A minibinder for a transposase IS200-like domain

The starting design is a 93-residue minibinder set against a transposase IS200-like domain-containing protein from Rhodothermales. Its first and fourth strands pair with target strands through backbone hydrogen bonds, while its second helix rests against the start of a target helix.

Target sequence: MSLPAYTDDGVVVHWLRYHVVLVTRRQRPFFEDAALAARADELIRRAAEGLGCEVAACEVRPTHVVLEVAAPSGLSPLSVATRIARGAAGPLKAESEAVRRSGAAFVHRYLVSTEAVPEGGCAAFVARVPTR

Starting binder: SQKKLEKRLEKILDRYAKKKEKGELSEKEKDIFEQILSTLSPAGSKIFEKFAKYYPENFIFLAPGAKYSLSEKDGKLILKMKSGENQAKIILN

Computed backbone of the complex, before any changes:
Amino acid sequence: MSLPAYTDDGVVVHWLRYHVVLVTRRQRPFFEDAALAARADELIRRAAEGLGCEVAACEVRPTHVVLEVAAPSGLSPLSVATRIARGAAGPLKAESEAVRRSGAAFVHRYLVSTEAVPEGGCAAFVARVPTR
Amino acid sequence: SQKKLEKRLEKILDRYAKKKEKGELSEKEKDIFEQILSTLSPAGSKIFEKFAKYYPENFIFLAPGAKYSLSEKDGKLILKMKSGENQAKIILN
């Protein structure tokens, strides 16, 4: 019984834009440190561009990041969020004692939306991330 | 008919789920499985509910007003979703 012919037909996905919210581990305000915030912006943009995404906006706030990207065909919204976060997290951890002591830059919980997330919705999502 | 196409989609998802349980999904197949589930999740699909345990609990994907449709072309199943001006199209055998 052969499986490849049925599962390899390809996927064409035409999502115009994703809005991604990333939250710091335990809601630690890492990015109150302006130098670290600027560095996070650079690293997030680099990670997104390395995936072939185009970054329309990246706002780094003390406990979370709001990112707007156009992603290439074939990347799921889950892959976009996880790969960008992971691509930025390693360097952030290497460059910041606060991040290292926390164990990670970002919690492994992601919000992705095809439309801008209203500020109330963003705040609610961040608030659900455990602080301990 | 729509019911026939939905049963066909369920069989495809069952095949992916079984491969995932055996650790046999390739990275491409993992992405396809996640994309199918991401297409079904925002529309409140009953099919999604059957396979929701394979979708990571730590992800929330929002696509306001999302509606999906199934069609067939050249023997292949086509799954589409629209949410405003955003769209997804997945072609499956």
């Amino acid at each position: 019984m052969s499986l490849p012919a049925y599962t390899d037909d390809g996927v064409v996905v035409h999502w115009l834009r994703y809005h991604v919210v990333l939250v710091t581990r335990r809601q630690r305000p890492f990015f109150e440190d302006a130098a670290l915030a600027a560095r996070a912006d650079e690293l997030i943009r680099r990670a997104a561009e390395g995936l072939g995404c185009e970054v329309a906006a990246c706002e780094v706030r003390p406990t979370h990041v709001v990112l707007e990207v156009a992603a290439p065909s074939g990347l799921s919204p889950l892959s976009v969020a996880t790969r960008i976060a992971r691509g930025a997290a390693g360097p952030l951890k290497a460059e910041s004692e606060a991040v290292r002591r926390s164990g990670a830059a970002f919690v492994h919980r992601y919000l992705v939306s095809t439309e801008a997330v209203p500020e109330g919705g963003c705040a609610a999502f961040v608030a659900r991330v455990p602080t301990r | 008919s729509q019911k026939k196409l939905e049963k066909r989609l369920e069989k495809i998802l069952d095949r992916y789920a079984k491969k995932k349980e055996k650790g046999e999904l390739s990275e491409k197949e993992k992405d396809i499985f996640e994309q199918i589930l991401s297409t079904l999740s925002p529309a409140g699909s009953k099919i999604f509910e059957k396979f929701a345990k394979y979708y990571p609990e730590n992800f929330i994907f929002l696509a306001p007003g999302a509606k999906y449709s199934l069609s067939e072309k050249d023997g292949k199943l086509i799954l589409k979703m629209k949410s405003g001006e955003n769209q997804a199209k997945i072609i499956l055998n």

Nothing here is measured by experiment: all structures and effects on binding are computational predictions. Each mutant carries one swap and is compared with the current lead, initially the starting design.

We begin with L62M. Binder L62, in the first strand, lies against target L111 and S113 and pairs its backbone with V112 and T114. Incorporating L62M is predicted to leave affinity about the same, so the lead stands. Methionine keeps these contacts, which suggests that another hydrophobic side chain of similar size can do the job.

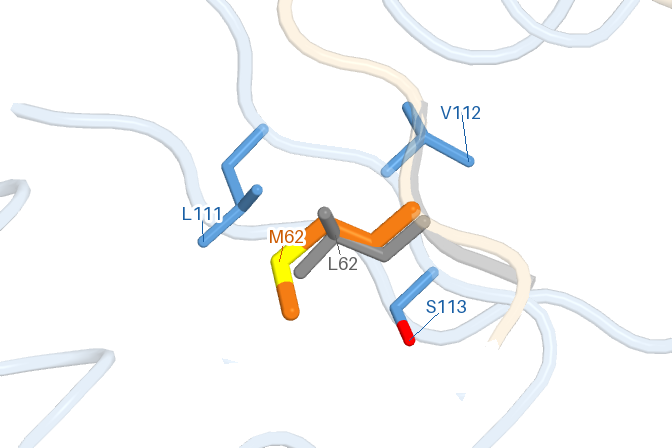
L62M beside target L111, V112 and S113, with the old side chain gray, the new one orange and target residues blue. In every panel, a dashed line is a polar contact in that particular model; a bond that most other predictions lack is treated as absent in the text.

A88G changes the binder's fourth strand, where alanine only grazes target V12 and H14. If the binder is edited this way, it is expected to bind far less strongly, and the swap is dropped. The mutant cannot be placed reliably on the target. Glycine may loosen the strand, and it removes the little nonpolar surface this position offers.

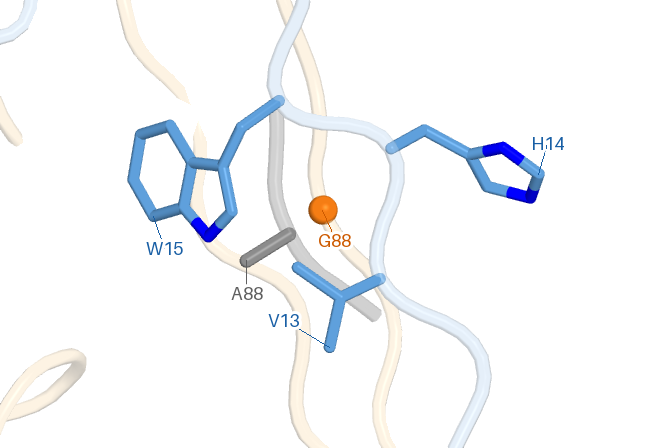
A88G laid onto the earlier design's pose, with target V13, H14 and W15.

L62P replaces the binder leucine that touches target L111 and S113. Introducing it sharply decreases predicted affinity, so leucine stays. Proline still touches both and makes a backbone hydrogen bond to S113, but the pairing with target V112 and T114 is gone. Its constrained ring and missing amide hydrogen probably disrupt the joining of the strands.

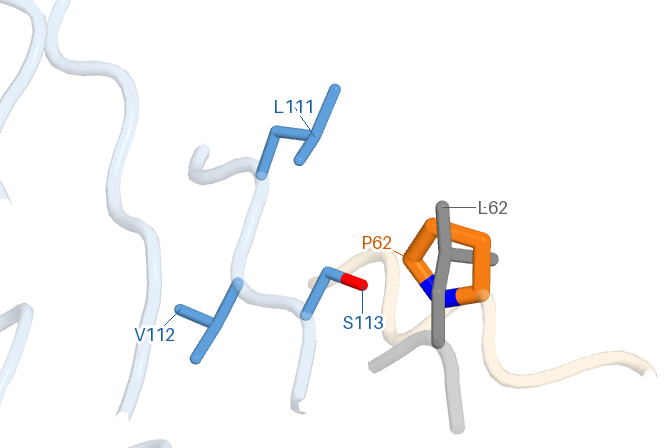
L62P with target L111, V112 and S113.

A88E puts an acid where the binder's alanine brushes target V12 and H14. When you make this swap, predicted affinity falls, and the lead is unchanged. Glutamate only skims target V11, V12, V13 and L16, and contacts shift elsewhere, with binder Y55 leaving target L78. A charge likely sits poorly among these nonpolar residues.

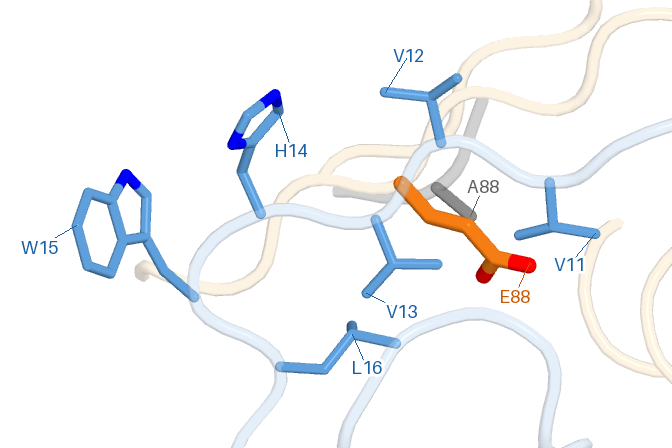
A88E along target residues V11 through L16.

E29S alters a glutamate in the binder's second helix that has no lasting target contact. Once it is in the sequence, affinity is expected to be about the same, and the swap is not kept. Serine finds no steady partner either, which probably explains the indifference despite some shifted contacts elsewhere.

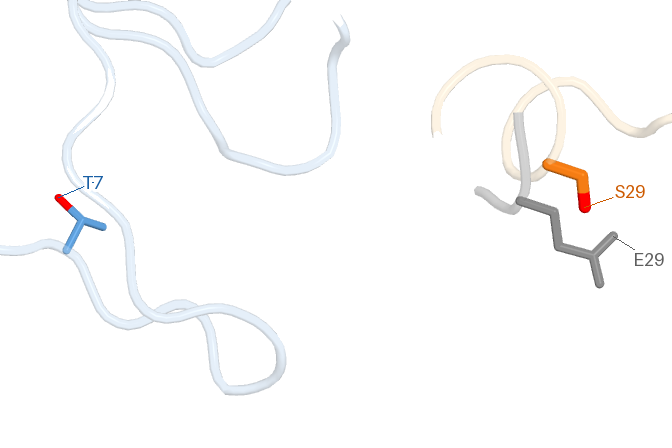
E29S with target T7.

E85S changes a binder loop glutamate that also lacks a steady partner. Incorporating it is predicted to boost affinity, and this mutant becomes the current lead. Serine merely brushes target W15, so direct contacts do not explain the gain. One possibility is that removing a negative charge eases repulsion from target E115.

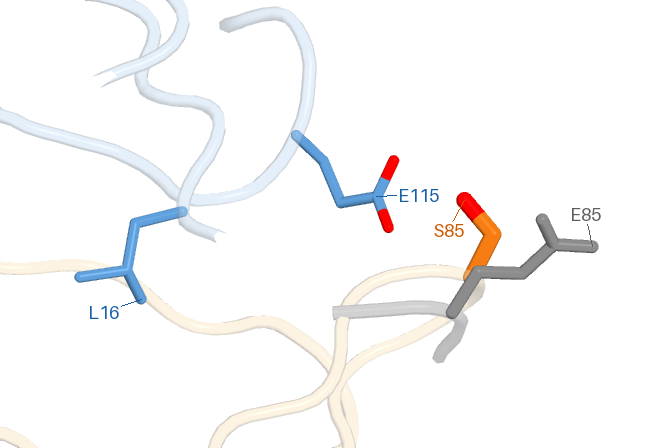
E85S with target L16 and E115.

L62G removes the binder side chain resting on target L111 and S113. If edited this way, the binder is predicted to bind less strongly, so we keep leucine. Glycine preserves the pairing with target V112 and T114 and adds a backbone hydrogen bond to S113, but the packing disappears. This position appears to need a side chain as well as a paired backbone.

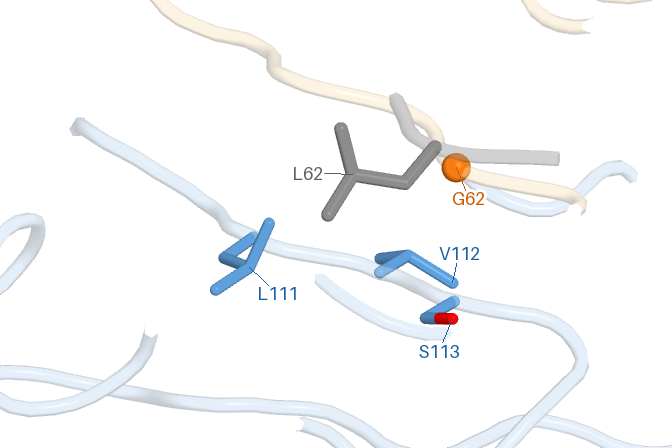
L62G with target L111, V112 and S113.

P56W replaces a binder loop proline that sits against target L78. Introducing it greatly decreases computed affinity, and it is discarded. Tryptophan holds no steady contact, and binder N58 loses its hydrogen bond to the backbone of target H108, although new polar contacts form elsewhere. Proline probably shapes the loop leading into the first strand.

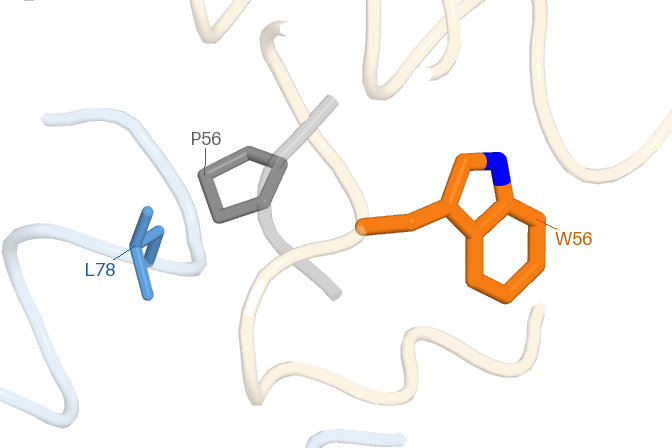
P56W with target L78.

P56Y puts a smaller aromatic in place of the same proline on target L78. When you put it into the binder, predicted affinity falls steeply, so proline remains. Tyrosine also fails to settle on the target, and the bond from binder N58 to target H108 again disappears. The repeated pattern suggests that aromatic bulk cannot replace proline's compact, rigid shape.

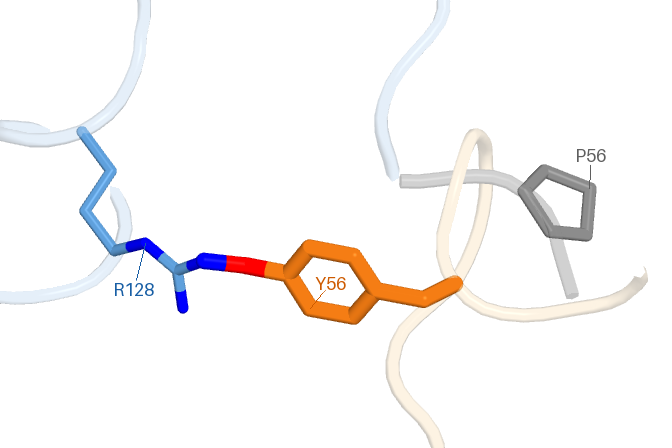
P56Y with target R128, the old binder laid onto the new pose.

F59D changes a phenylalanine in the binder's first strand that nestles against target L78 and Y110. Once it is in the sequence, predicted affinity is much lower, and the swap is rejected. No dependable bound arrangement emerges, so there are no new contacts to read. Trading a large nonpolar ring for a short acid likely removes a hydrophobic anchor.

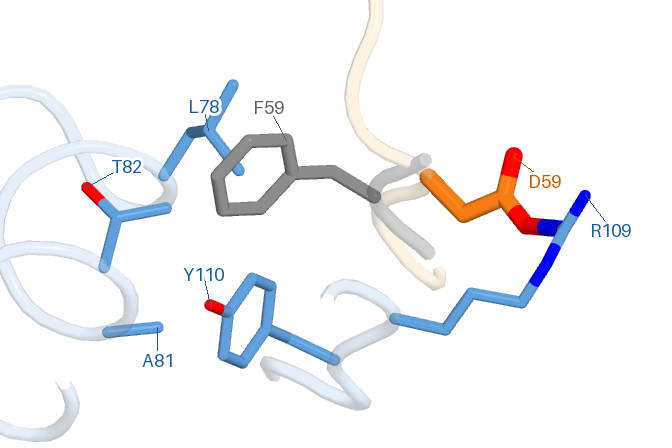
F59D with target L78, A81, T82, R109 and Y110.

Q35H lies in the binder's second helix, where glutamine touches target S76. Incorporating it is expected to raise affinity, and it joins E85S in the current lead. Histidine keeps that contact, reaches target V11 and L75, and hydrogen bonds to the backbone of S73 and L75. A flat ring with polar nitrogens seems well suited to this mix of nonpolar side chains and exposed backbone.

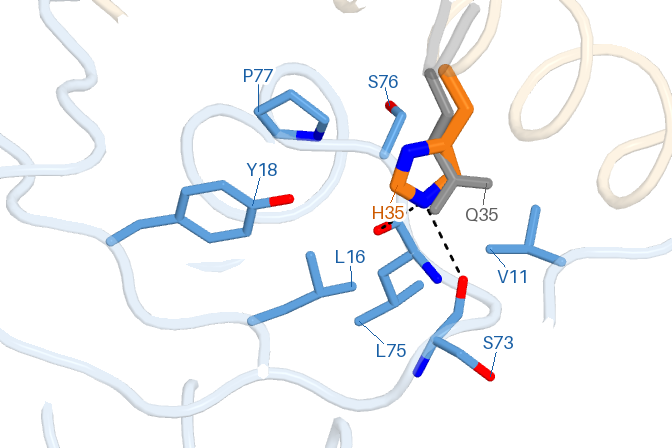
Q35H amid target residues including V11, S73, L75 and S76.

A88L enlarges the binder alanine that now lightly touches target V12 and L16. If the binder is edited by A88L, it is predicted to bind more strongly, so this swap is carried forward too. Leucine settles against target V11 and L16. Taken with glycine and glutamate, it suggests a nonpolar patch that alanine is too short to cover.

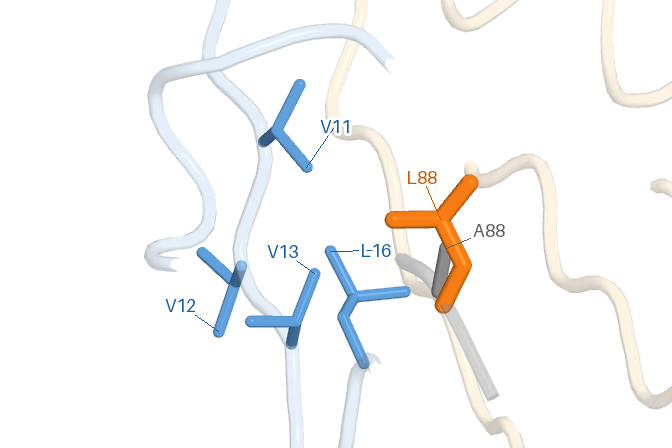
A88L with target V11, V12, V13 and L16.

D31S shortens a binder helix residue that lies along target G74, L75 and S76 and hydrogen bonds to S76 and S79. Introducing it leaves predicted affinity essentially unchanged, and the lead keeps aspartate. Serine makes only a hydrogen bond to the backbone of target G74. The contacts do not explain the tie, though aspartate's bonds may barely repay the cost of shedding water.

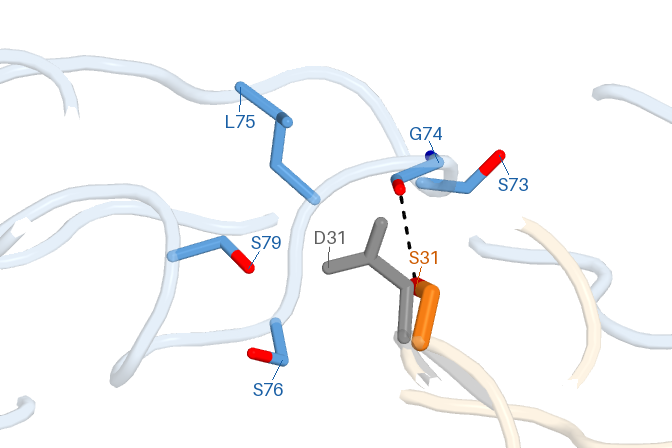
D31S with target S73, G74, L75, S76 and S79.

N86D affects the binder's fourth strand, where asparagine contacts target L16, R17 and T114 and hydrogen bonds to the backbone of R17. When you put in aspartate, modelled affinity drops sharply, so asparagine stays. Only the L16 contact survives at this position, and salt bridges rearrange elsewhere. Aspartate is similar in shape but charged and unable to donate the amide's hydrogen bond, the likely source of the loss.

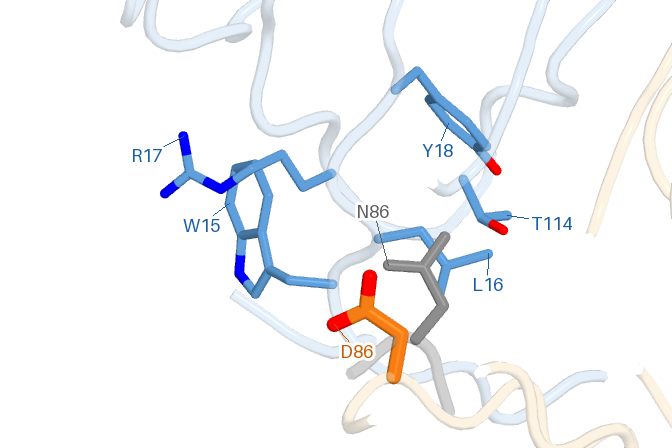
N86D with target W15, L16, R17, Y18 and T114.

F61M replaces a ring in the binder's first strand that meets target Y18, P77, V112 and T114. Once methionine is in the sequence, affinity is predicted to be little changed, and the lead stands. It loses T114 but reaches the others, so hydrophobic bulk seems to matter more here than aromaticity.

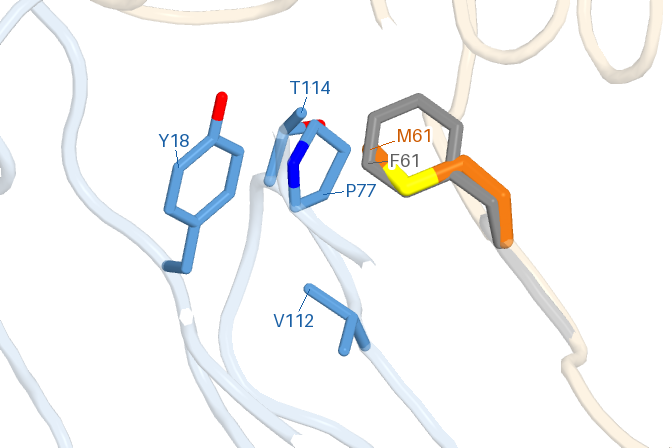
F61M with target Y18, P77, V112 and T114.

S85F revisits the binder loop serine that grazes target W15. Incorporating it is not expected to alter affinity appreciably, so serine is retained. Phenylalanine makes the same glancing contact. Since such different side chains tie, the earlier gain probably comes from losing glutamate.

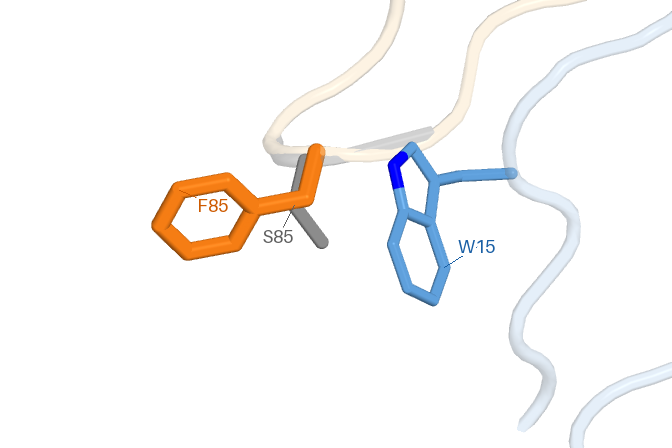
S85F with target W15.

L92Y changes a leucine near the binder's C-terminus that leans on target D9. If edited this way, the binder is expected to bind less strongly, and the swap is set aside. Tyrosine has no lasting contact, and binder Y16 and the backbone of binder N93 lose hydrogen bonds to D9. The larger ring may unsettle the arrangement around this target loop.

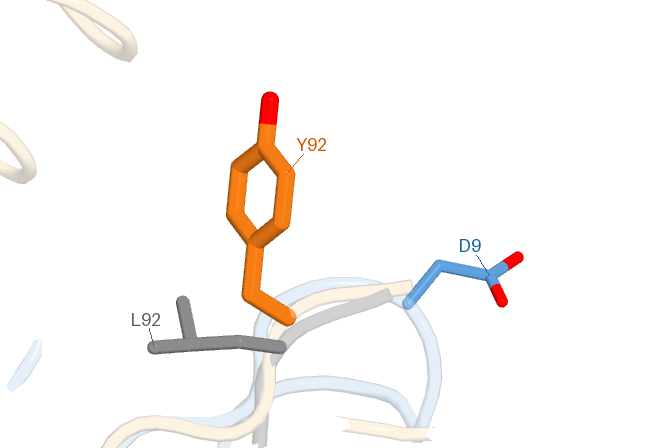
L92Y with target D9.

K28I replaces a lysine in the binder's second helix that just reaches target D8 and D9. Introducing it leaves computed affinity about where it is, and it is not adopted. Isoleucine makes no steady contact. The lysine apparently contributes little, despite the opposite charges nearby.

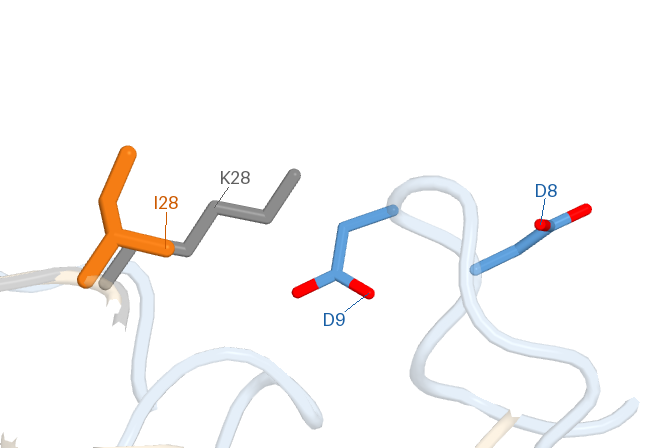
K28I with target D8 and D9.

The best design overall combines Q35H, E85S and A88L. It is predicted to bind far better than the start, and its interface is modelled with confidence.

Final binder: SQKKLEKRLEKILDRYAKKKEKGELSEKEKDIFEHILSTLSPAGSKIFEKFAKYYPENFIFLAPGAKYSLSEKDGKLILKMKSGSNQLKIILN

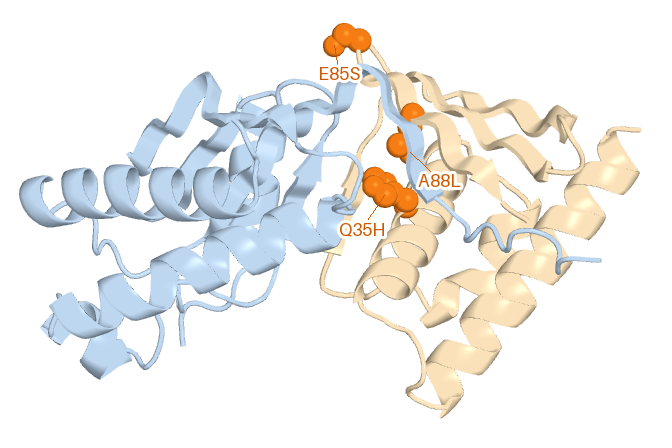
The final complex, with the target pale blue, the binder pale orange and the side chains changed by Q35H, E85S and A88L as orange spheres.

The predictions favor a binder that pairs its backbone with target Y110 through T114 and G10 through W15, then covers the adjoining nonpolar surface. On the binder, that means F59 against target L78 and Y110, phenylalanine or methionine at 61, leucine or methionine at 62, and leucine at 88 against target V11 and L16. They also favor histidine at binder position 35 and asparagine at 86 for bonding to target backbone, proline at 56, leucine at 92 and an uncharged residue at 85. Binder positions 28, 29 and 31 tolerate the swaps tried. The choices to avoid, by these predictions, are glycine at 62 or 88, proline at 62, acids at 59, 85, 86 or 88, large aromatics at 56 and tyrosine at 92.